# Fitting a nanobody to a VapC toxin

A methionine sits on a helix of the target, a bacterial VapC family toxin from a type II toxin-antitoxin system, at a site that mixes greasy side chains with charged ones. The binder is a nanobody. All structures and binding effects described here are inferred by computation, not observed in experiments.

Target sequence: MTTLLLDTHIALWMLSEPDRLGVNARAAIARADNDVVLSVASVWEASIKAAQGRLRAPDSVWDELERSGVRLIPIERADAVEAASLPMHHRDPFDRMLVAQARERSAVLVTVDSWARAYEVRSLAANL

Starting binder: QVQLQESGGGLVQPGGSLTLSCAASGYTYDAYLYGWFRQAPGKENEGVAAIYFINGRKTYADSVKGRFTISRDNAKDTVYLRMNSLKPEDTAIYYCASITFPRGTLEPKIYWGQGTQVTVSS

In silico complex, binder last:
């Protein structure tokens, strides 16, 4: 069993642009023995964009992702401590929280962004 | 342009079986999920079964678990509902539906078929 932590963009692609997911990411997400999770940090990031008018995201979308089998995970104190200790390779606080949460859970971070390789975190390229 | 066309409804005796089909066309992207819904006379629309595109996950209403099976044939863009052990309580108009999230938004768009009548009667 592998835990797959989706970055925010990948969760959005699953909803609206599933054809953008590459064969590796699709195969991993489709495996019944993999645990697919989404952080409330991603919910927070998307909600900020929605409040700014940069995204249309009805609140029900998160309930729908859970119905599809994606498990929402909270931010724990250990995640916050880990995020604070990360080297400043990347300054986006949401991305830093995802790295911390992935490390704390020995999860694979599913992303298209190369900045993840600067951190000691397992990652899966979502577009390949 | 999105079109859903049901077929396979009809009259069947209690304990019998039917398979409904839903042909889907006109999508730019695959739908996020396909579902079957039903409406019996004087009752609210009820979700019966759903199948998710990205992971193939299936969900069922408690009233049909173990009797109904949803499936999808991606090559034909067709969704099926196999109904076994039918009861008079299953009598309803059955609708195929799909949910998409159009590119650039997380607002769901729901498309409905015309419906097909299933009558379970002795």

Numbering runs sequentially along each chain, without an antibody scheme. Every swap is made in the binder, on the best design so far.

## CDR1 and CDR2 against the target's helices

Problem: Is the binder improved by histidine in place of Tyr29?

Solution: It appears not; predicted binding hardly changes. This CDR1 tyrosine rests against target Asp19, while histidine only grazes Pro18 and Asp19, so that packing seems to matter little here. Tyrosine stays.

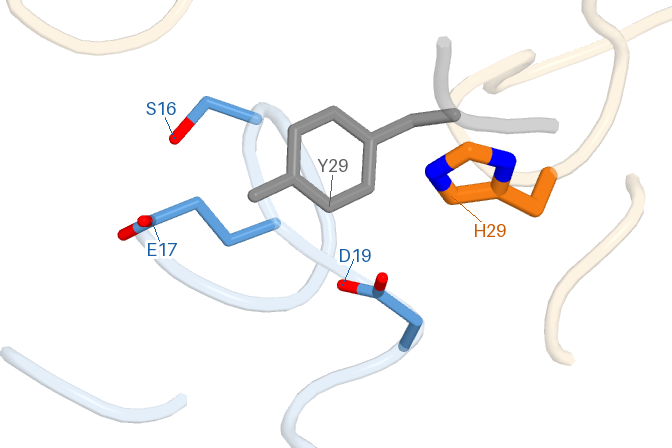
Histidine in place of Tyr29 near target Ser16, Glu17 and Asp19, with the old side chain gray, the new one orange and the target blue. Dashes in these pictures mark polar contacts in a single prediction; the discussion ignores those that don't recur across predictions.

Problem: Up, down or flat: how does valine in place of Tyr52 affect binding?

Solution: Sharply down, by prediction. Tyr52 in CDR2 lies against target Arg67 and Ser68, and the variant cannot be placed reliably. A short, branched side chain probably cannot cover the surface the ring does.

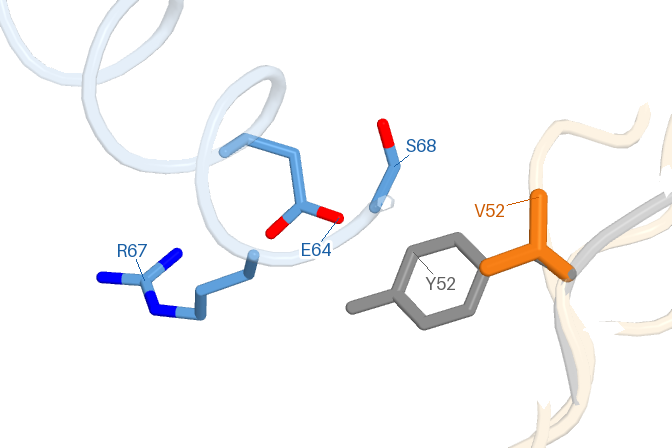
Valine in place of Tyr52, laid onto the earlier pose beside target Glu64, Arg67 and Ser68.

Problem: Does glutamate in place of Leu33 make a worse binder than the best design so far?

Solution: Yes, it is predicted to bind worse. Leu33 in CDR1 only brushes target Glu64. The variant's pose is uncertain, but repulsion between the acids or a disturbed loop could be responsible.

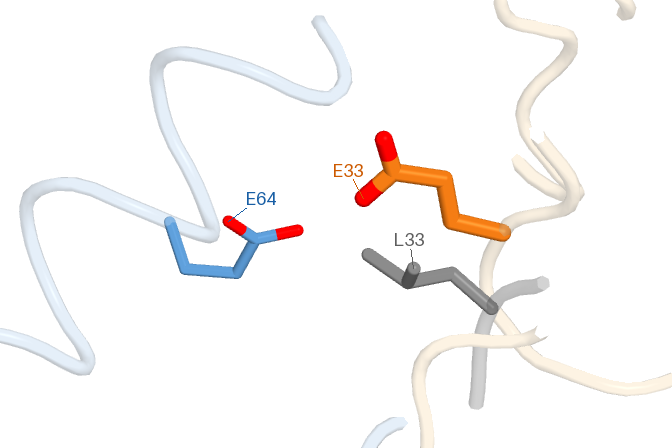
Glutamate in place of Leu33, near target Glu64.

Problem: Is the variant with phenylalanine in place of Tyr29 and arginine in place of Tyr32 predicted to be the better binder?

Solution: No, it is predicted worse, and its position is unsettled. Binder Tyr32 had packed against target Leu15 and Glu64, hydrogen bonding to Ser68 and the Glu64 backbone. Arginine may suit this partly greasy spot poorly, though neither swap is tested alone.

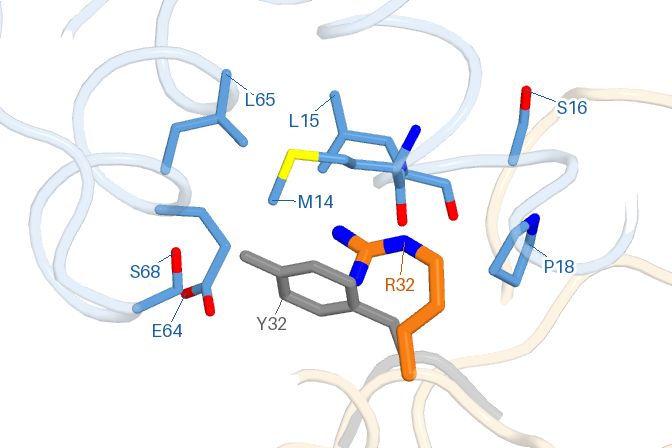
Arginine in place of Tyr32, laid onto the earlier pose among target Met14, Leu15, Glu64, Leu65 and Ser68.

Problem: Predict the effect of threonine in place of Asn55 on complex formation.

Solution: Complex formation is predicted to be favored. This CDR2 position keeps its hydrogen bond to the backbone of target Ser68 and now also packs against that residue. Nearby, binder Arg57 gains a hydrogen bond to the backbone of target Glu66. Threonine's compact branch plausibly tightens the fit, and the swap is carried forward.

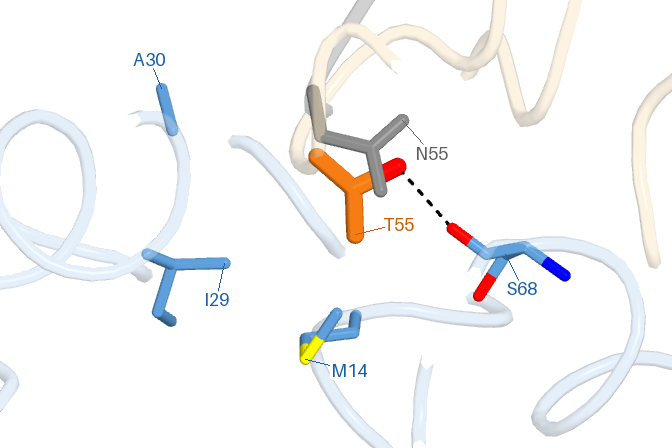
Threonine in place of Asn55, with target Met14, Ile29, Ala30 and Ser68.

Problem: How do phenylalanine in place of Tyr29, glycine in place of Tyr32, aspartate in place of Tyr52 and isoleucine in place of Thr105 look for binding?

Solution: Very poor; modelled binding deteriorates greatly, and no dependable pose emerges. The variant removes the rings at binder positions 32 and 52, which covered target Leu15, Glu64, Arg67 and Ser68. That loss is a likely cause, but the swaps cannot be separated.

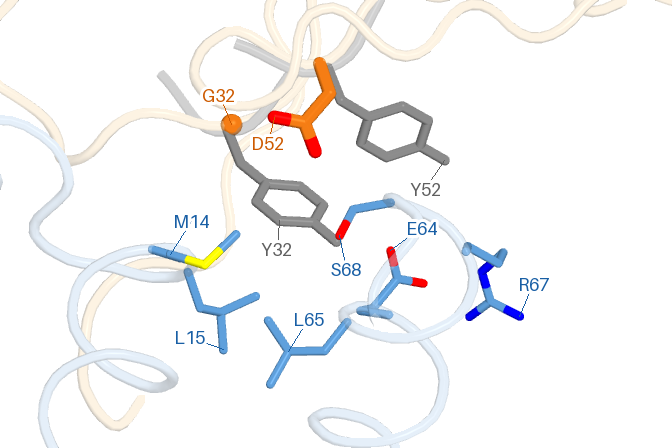
Glycine in place of Tyr32 and aspartate in place of Tyr52, laid onto the earlier pose near target Leu15, Glu64, Arg67 and Ser68.

## CDR3 and the charged rim

Problem: Is the binder improved by arginine in place of Pro108?

Solution: It appears so; predicted binding improves. The CDR3 proline has no lasting contact with the target, whereas arginine forms a salt bridge with target Glu64. The gain apparently outweighs lying near the like charge of target Arg67. Arginine is kept.

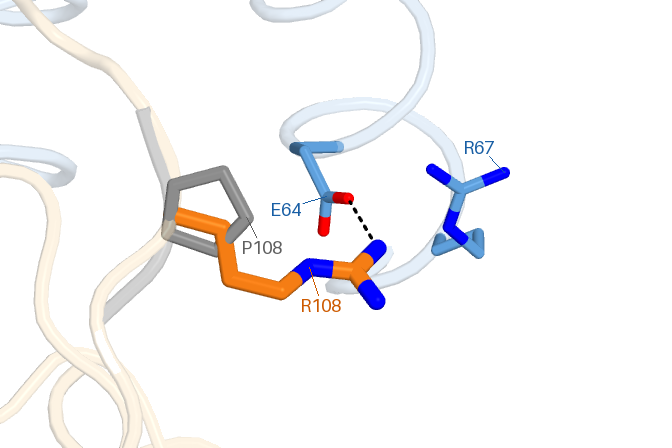
Arginine in place of Pro108, beside target Glu64 and Arg67.

Problem: Up, down or flat: where does binding go with tyrosine in place of Phe53 and glutamate in place of Thr105?

Solution: Down, in the prediction. Either ring at binder position 53 leans on target Pro18, and either residue at 105 only skims target Arg56 and Pro58. The contacts do not explain the decline.

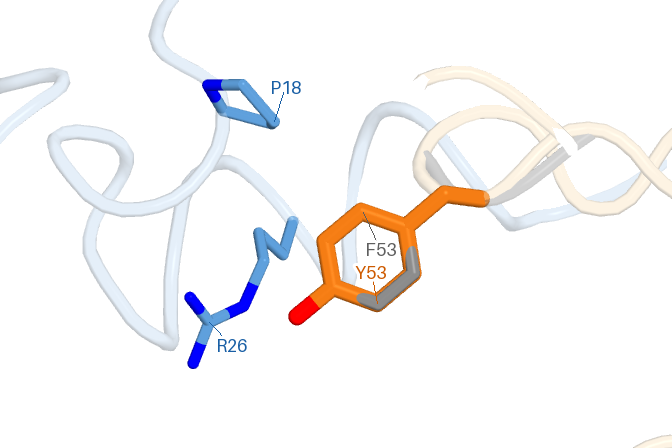
Tyrosine in place of Phe53, with target Pro18 and Arg26.

Problem: Is the binder worse with glutamine in place of Tyr29 and tyrosine in place of Thr105?

Solution: No, it is expected to bind about the same. Glutamine loosens the contact with target Asp19, while the new tyrosine settles against target Arg56 and the neighboring CDR3 backbone hydrogen bonds to that residue's backbone. Gains and losses may cancel, and neither swap is kept.

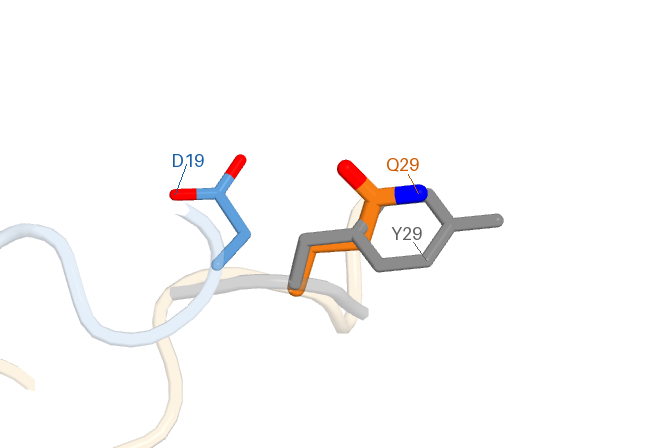
Glutamine in place of Tyr29, near target Asp19.

Problem: Is the variant with only glutamate in place of Thr105 predicted to be the better binder?

Solution: No, predicted worse. Glutamate hardly meets target Arg56 and forms no salt bridge, so a nearby opposite charge does not guarantee a partner. The contacts leave the penalty unexplained, but this swap could account for the earlier decline when it accompanied Tyr53.

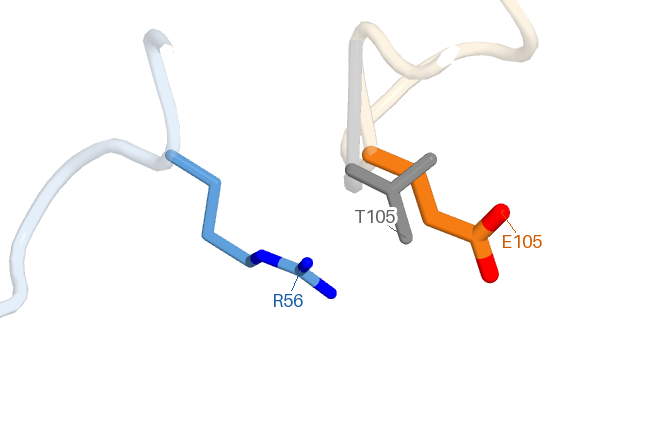
Glutamate in place of Thr105, near target Arg56.

## The hydrophobic patch around target Met14

Problem: Predict how phenylalanine in place of Tyr32 and tyrosine in place of Phe53 affect complex formation.

Solution: Complex formation is predicted to be favored. Binder Phe32 gives up the hydrogen bond to the target's Glu64 backbone but extends its packing to Met14 and Leu65. Binder Tyr53 keeps target Pro18 and adds packing and a hydrogen bond with Arg26. In effect, a hydroxyl leaves a greasy setting and appears beside a polar partner. Either change may drive the gain, and both are carried forward.

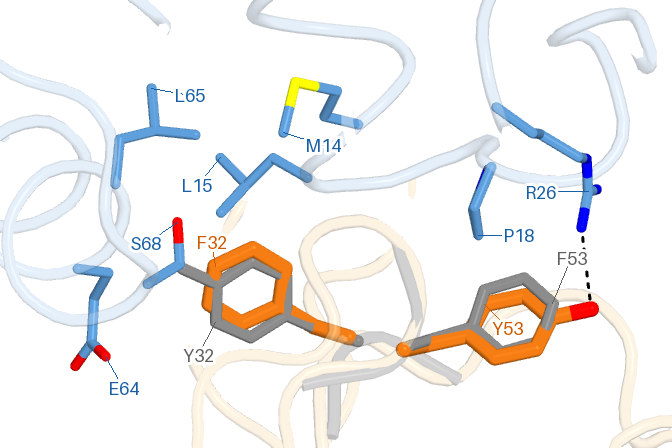
Phenylalanine in place of Tyr32 and tyrosine in place of Phe53, among target Met14, Leu15, Pro18, Arg26 and Leu65.

Problem: How does binding look with phenylalanine in place of Tyr52, threonine in place of Ile54, tyrosine in place of Phe101 and valine in place of Thr105?

Solution: Unremarkable, with predicted binding about unchanged. Binder Phe52 still covers target Arg67 and Ser68, suggesting that the ring matters more than its hydroxyl. Threonine loses target Pro18 and Arg26, while tyrosine picks up target Val61 and valine target Arg56, perhaps in compensation. None is kept.

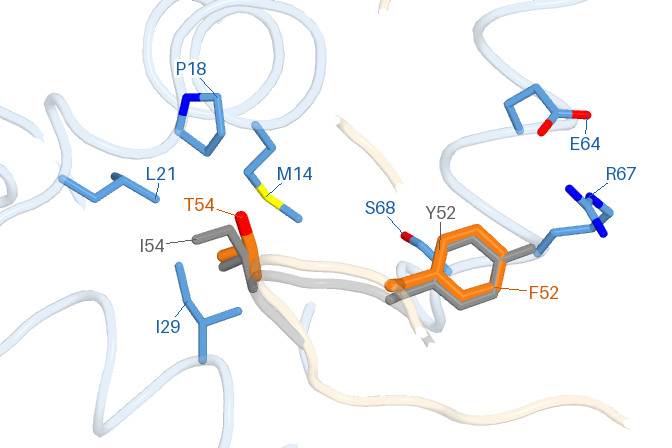
Threonine in place of Ile54 and phenylalanine in place of Tyr52, with target Met14, Leu21, Ile29, Arg67 and Ser68.

Problem: Is the binder improved by aspartate in place of Tyr27, histidine in place of Tyr53, leucine in place of Ile54 and tryptophan in place of Arg57?

Solution: It appears not; predicted binding worsens greatly. Aspartate loses a faint contact with target Asp19, and histidine bonds to target Arg26 without packing against it. Leucine misses target Arg26 and Ile29, while tryptophan adds target Gly69. Thinner CDR2 packing may be the trouble, though no single swap can be blamed.

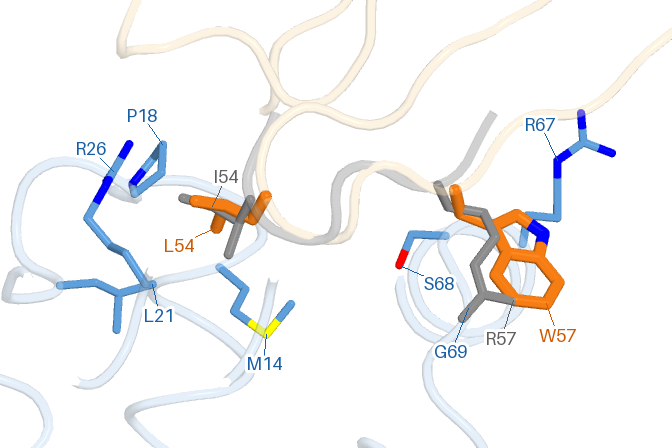
Leucine in place of Ile54 and tryptophan in place of Arg57, with target Met14, Leu21, Arg26, Ser68 and Gly69.

## The edges near target Glu64, Arg56 and Asp19

Problem: Up, down or flat: how does proline in place of Arg108 affect binding?

Solution: Far down, as computed. In the best design so far, Arg108 only grazes target Glu64, and proline makes no stable contact, so direct contacts do not explain so large a drop. Longer-range attraction or proline's constraint on the loop may matter. Arginine stays.

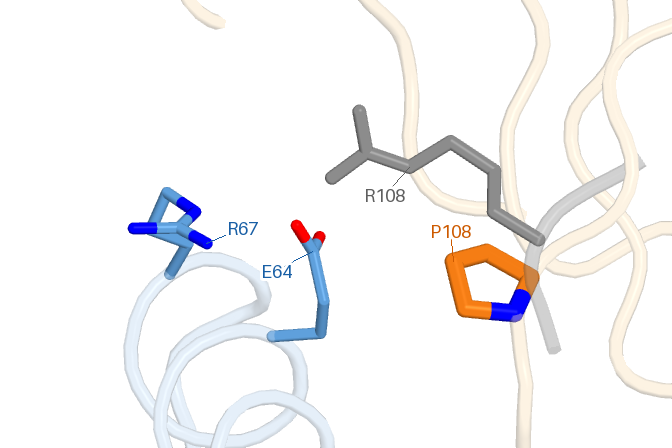
Proline in place of Arg108, near target Glu64 and Arg67.

Problem: Is the binder worse with alanine in place of Tyr53, isoleucine in place of Thr55, serine in place of Thr105 and isoleucine in place of Leu106?

Solution: Yes, it is predicted to bind far worse. Alanine loses target Pro18 and Arg26, and binder Ile55 lacks the hydrogen bond to the target's Ser68 backbone. Serine remains marginal. Both isoleucines touch more of the target than their predecessors, which apparently cannot offset the combined losses.

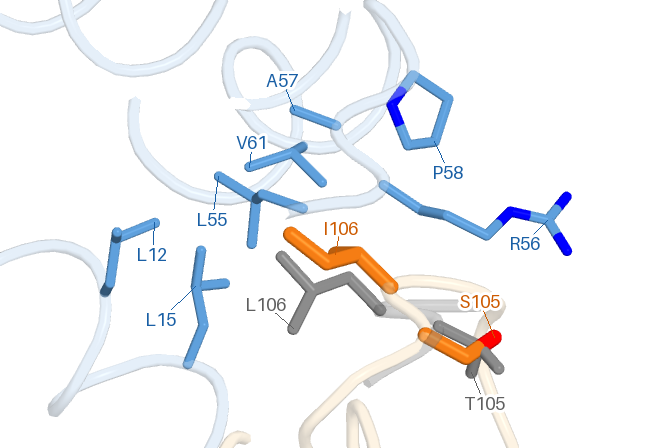
Isoleucine in place of Leu106 and serine in place of Thr105, near target Leu55, Arg56, Ala57, Pro58 and Val61.

Problem: Is the variant with serine in place of Asp30, lysine in place of Arg103, aspartate in place of Gly104 and glycine in place of Leu106 predicted to be the better binder?

Solution: Yes, predicted better. Binder Ser30 hydrogen bonds to target Asp19, which an aspartate would tend to repel. Binder Tyr29 and Tyr53 also gain hydrogen bonds, to target Glu17 and Asp19 respectively. Lysine preserves the salt bridge to target Glu17, the new aspartate scarcely reaches target Arg56, and glycine gives up packing against target Leu15 and Ala57. A better match to the acidic edge may explain the gain, but the credit belongs to the group, and all are kept.

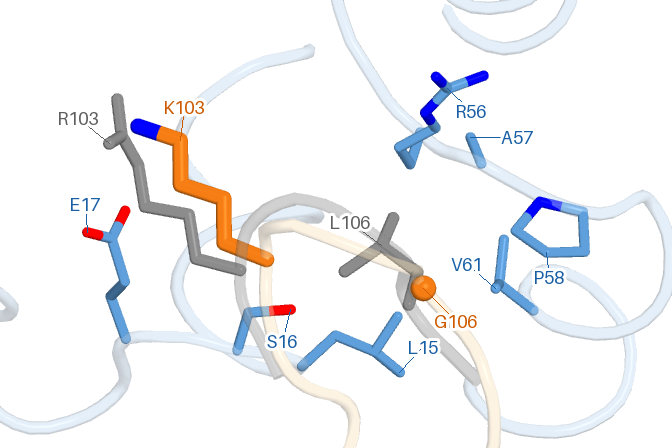
Glycine in place of Leu106 and lysine in place of Arg103, with target Leu15, Glu17, Arg56 and Ala57.

Problem: Predict the effect on complex formation of phenylalanine in place of Tyr29, phenylalanine in place of Tyr53, tyrosine in place of Phe101 and tyrosine in place of Arg108.

Solution: Complex formation is predicted to be strongly disfavored. Without their hydroxyls, binder positions 29 and 53 lose hydrogen bonds to target Glu17, Asp19 and Arg26. Binder Tyr101 gains bonds to target Glu64 and the Leu15 backbone, but Tyr108 finds no steady partner. The missing hydroxyls and the lost positive charge may both contribute.

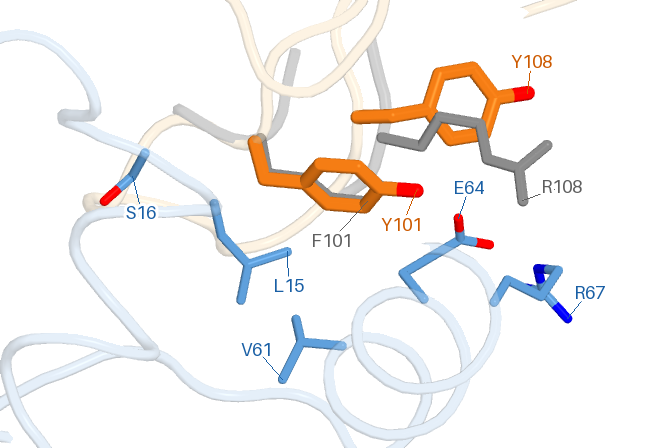
Tyrosines in place of Phe101 and Arg108, near target Leu15, Ser16, Val61, Glu64 and Arg67.

## The whole interface

The best design overall carries Ser30, Phe32, Tyr53, Thr55, Lys103, Asp104, Gly106 and Arg108, and is predicted to bind far better than the start.

Final binder: QVQLQESGGGLVQPGGSLTLSCAASGYTYSAFLYGWFRQAPGKENEGVAAIYYITGRKTYADSVKGRFTISRDNAKDTVYLRMNSLKPEDTAIYYCASITFPKDTGERKIYWGQGTQVTVSS

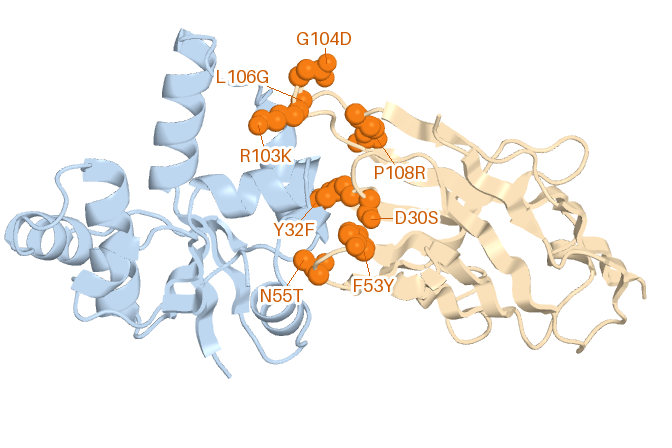
The final complex, with the target pale blue, the binder pale orange and side chains that differ from the start as orange spheres.

At the center, the predictions favor hydrophobic and aromatic binder residues: Phe32 against target Met14, Leu15 and Leu65, Ile54 against target Met14, Leu21 and Ile29, and Phe101 against target Leu15. They also favor a ring at binder position 52 over target Arg67 and Ser68, and a threonine at 55 that both packs and hydrogen bonds to that serine.

Around the rim, they favor hydrogen bond donors and positive charge. Binder Tyr29 and Lys103 meet target Glu17, Ser30 meets target Asp19, Tyr53 spans target Asp19 and Arg26, and Arg108 lies near target Glu64.

The predictions argue against a small side chain at binder position 52, glutamate at 33 or 105, and proline at 108. Less certainly, because those swaps come in groups, they discourage removing the ring at 32, thinning the packing at 53 and 54, or stripping the hydroxyls from Tyr29 and Tyr53 once these have polar partners.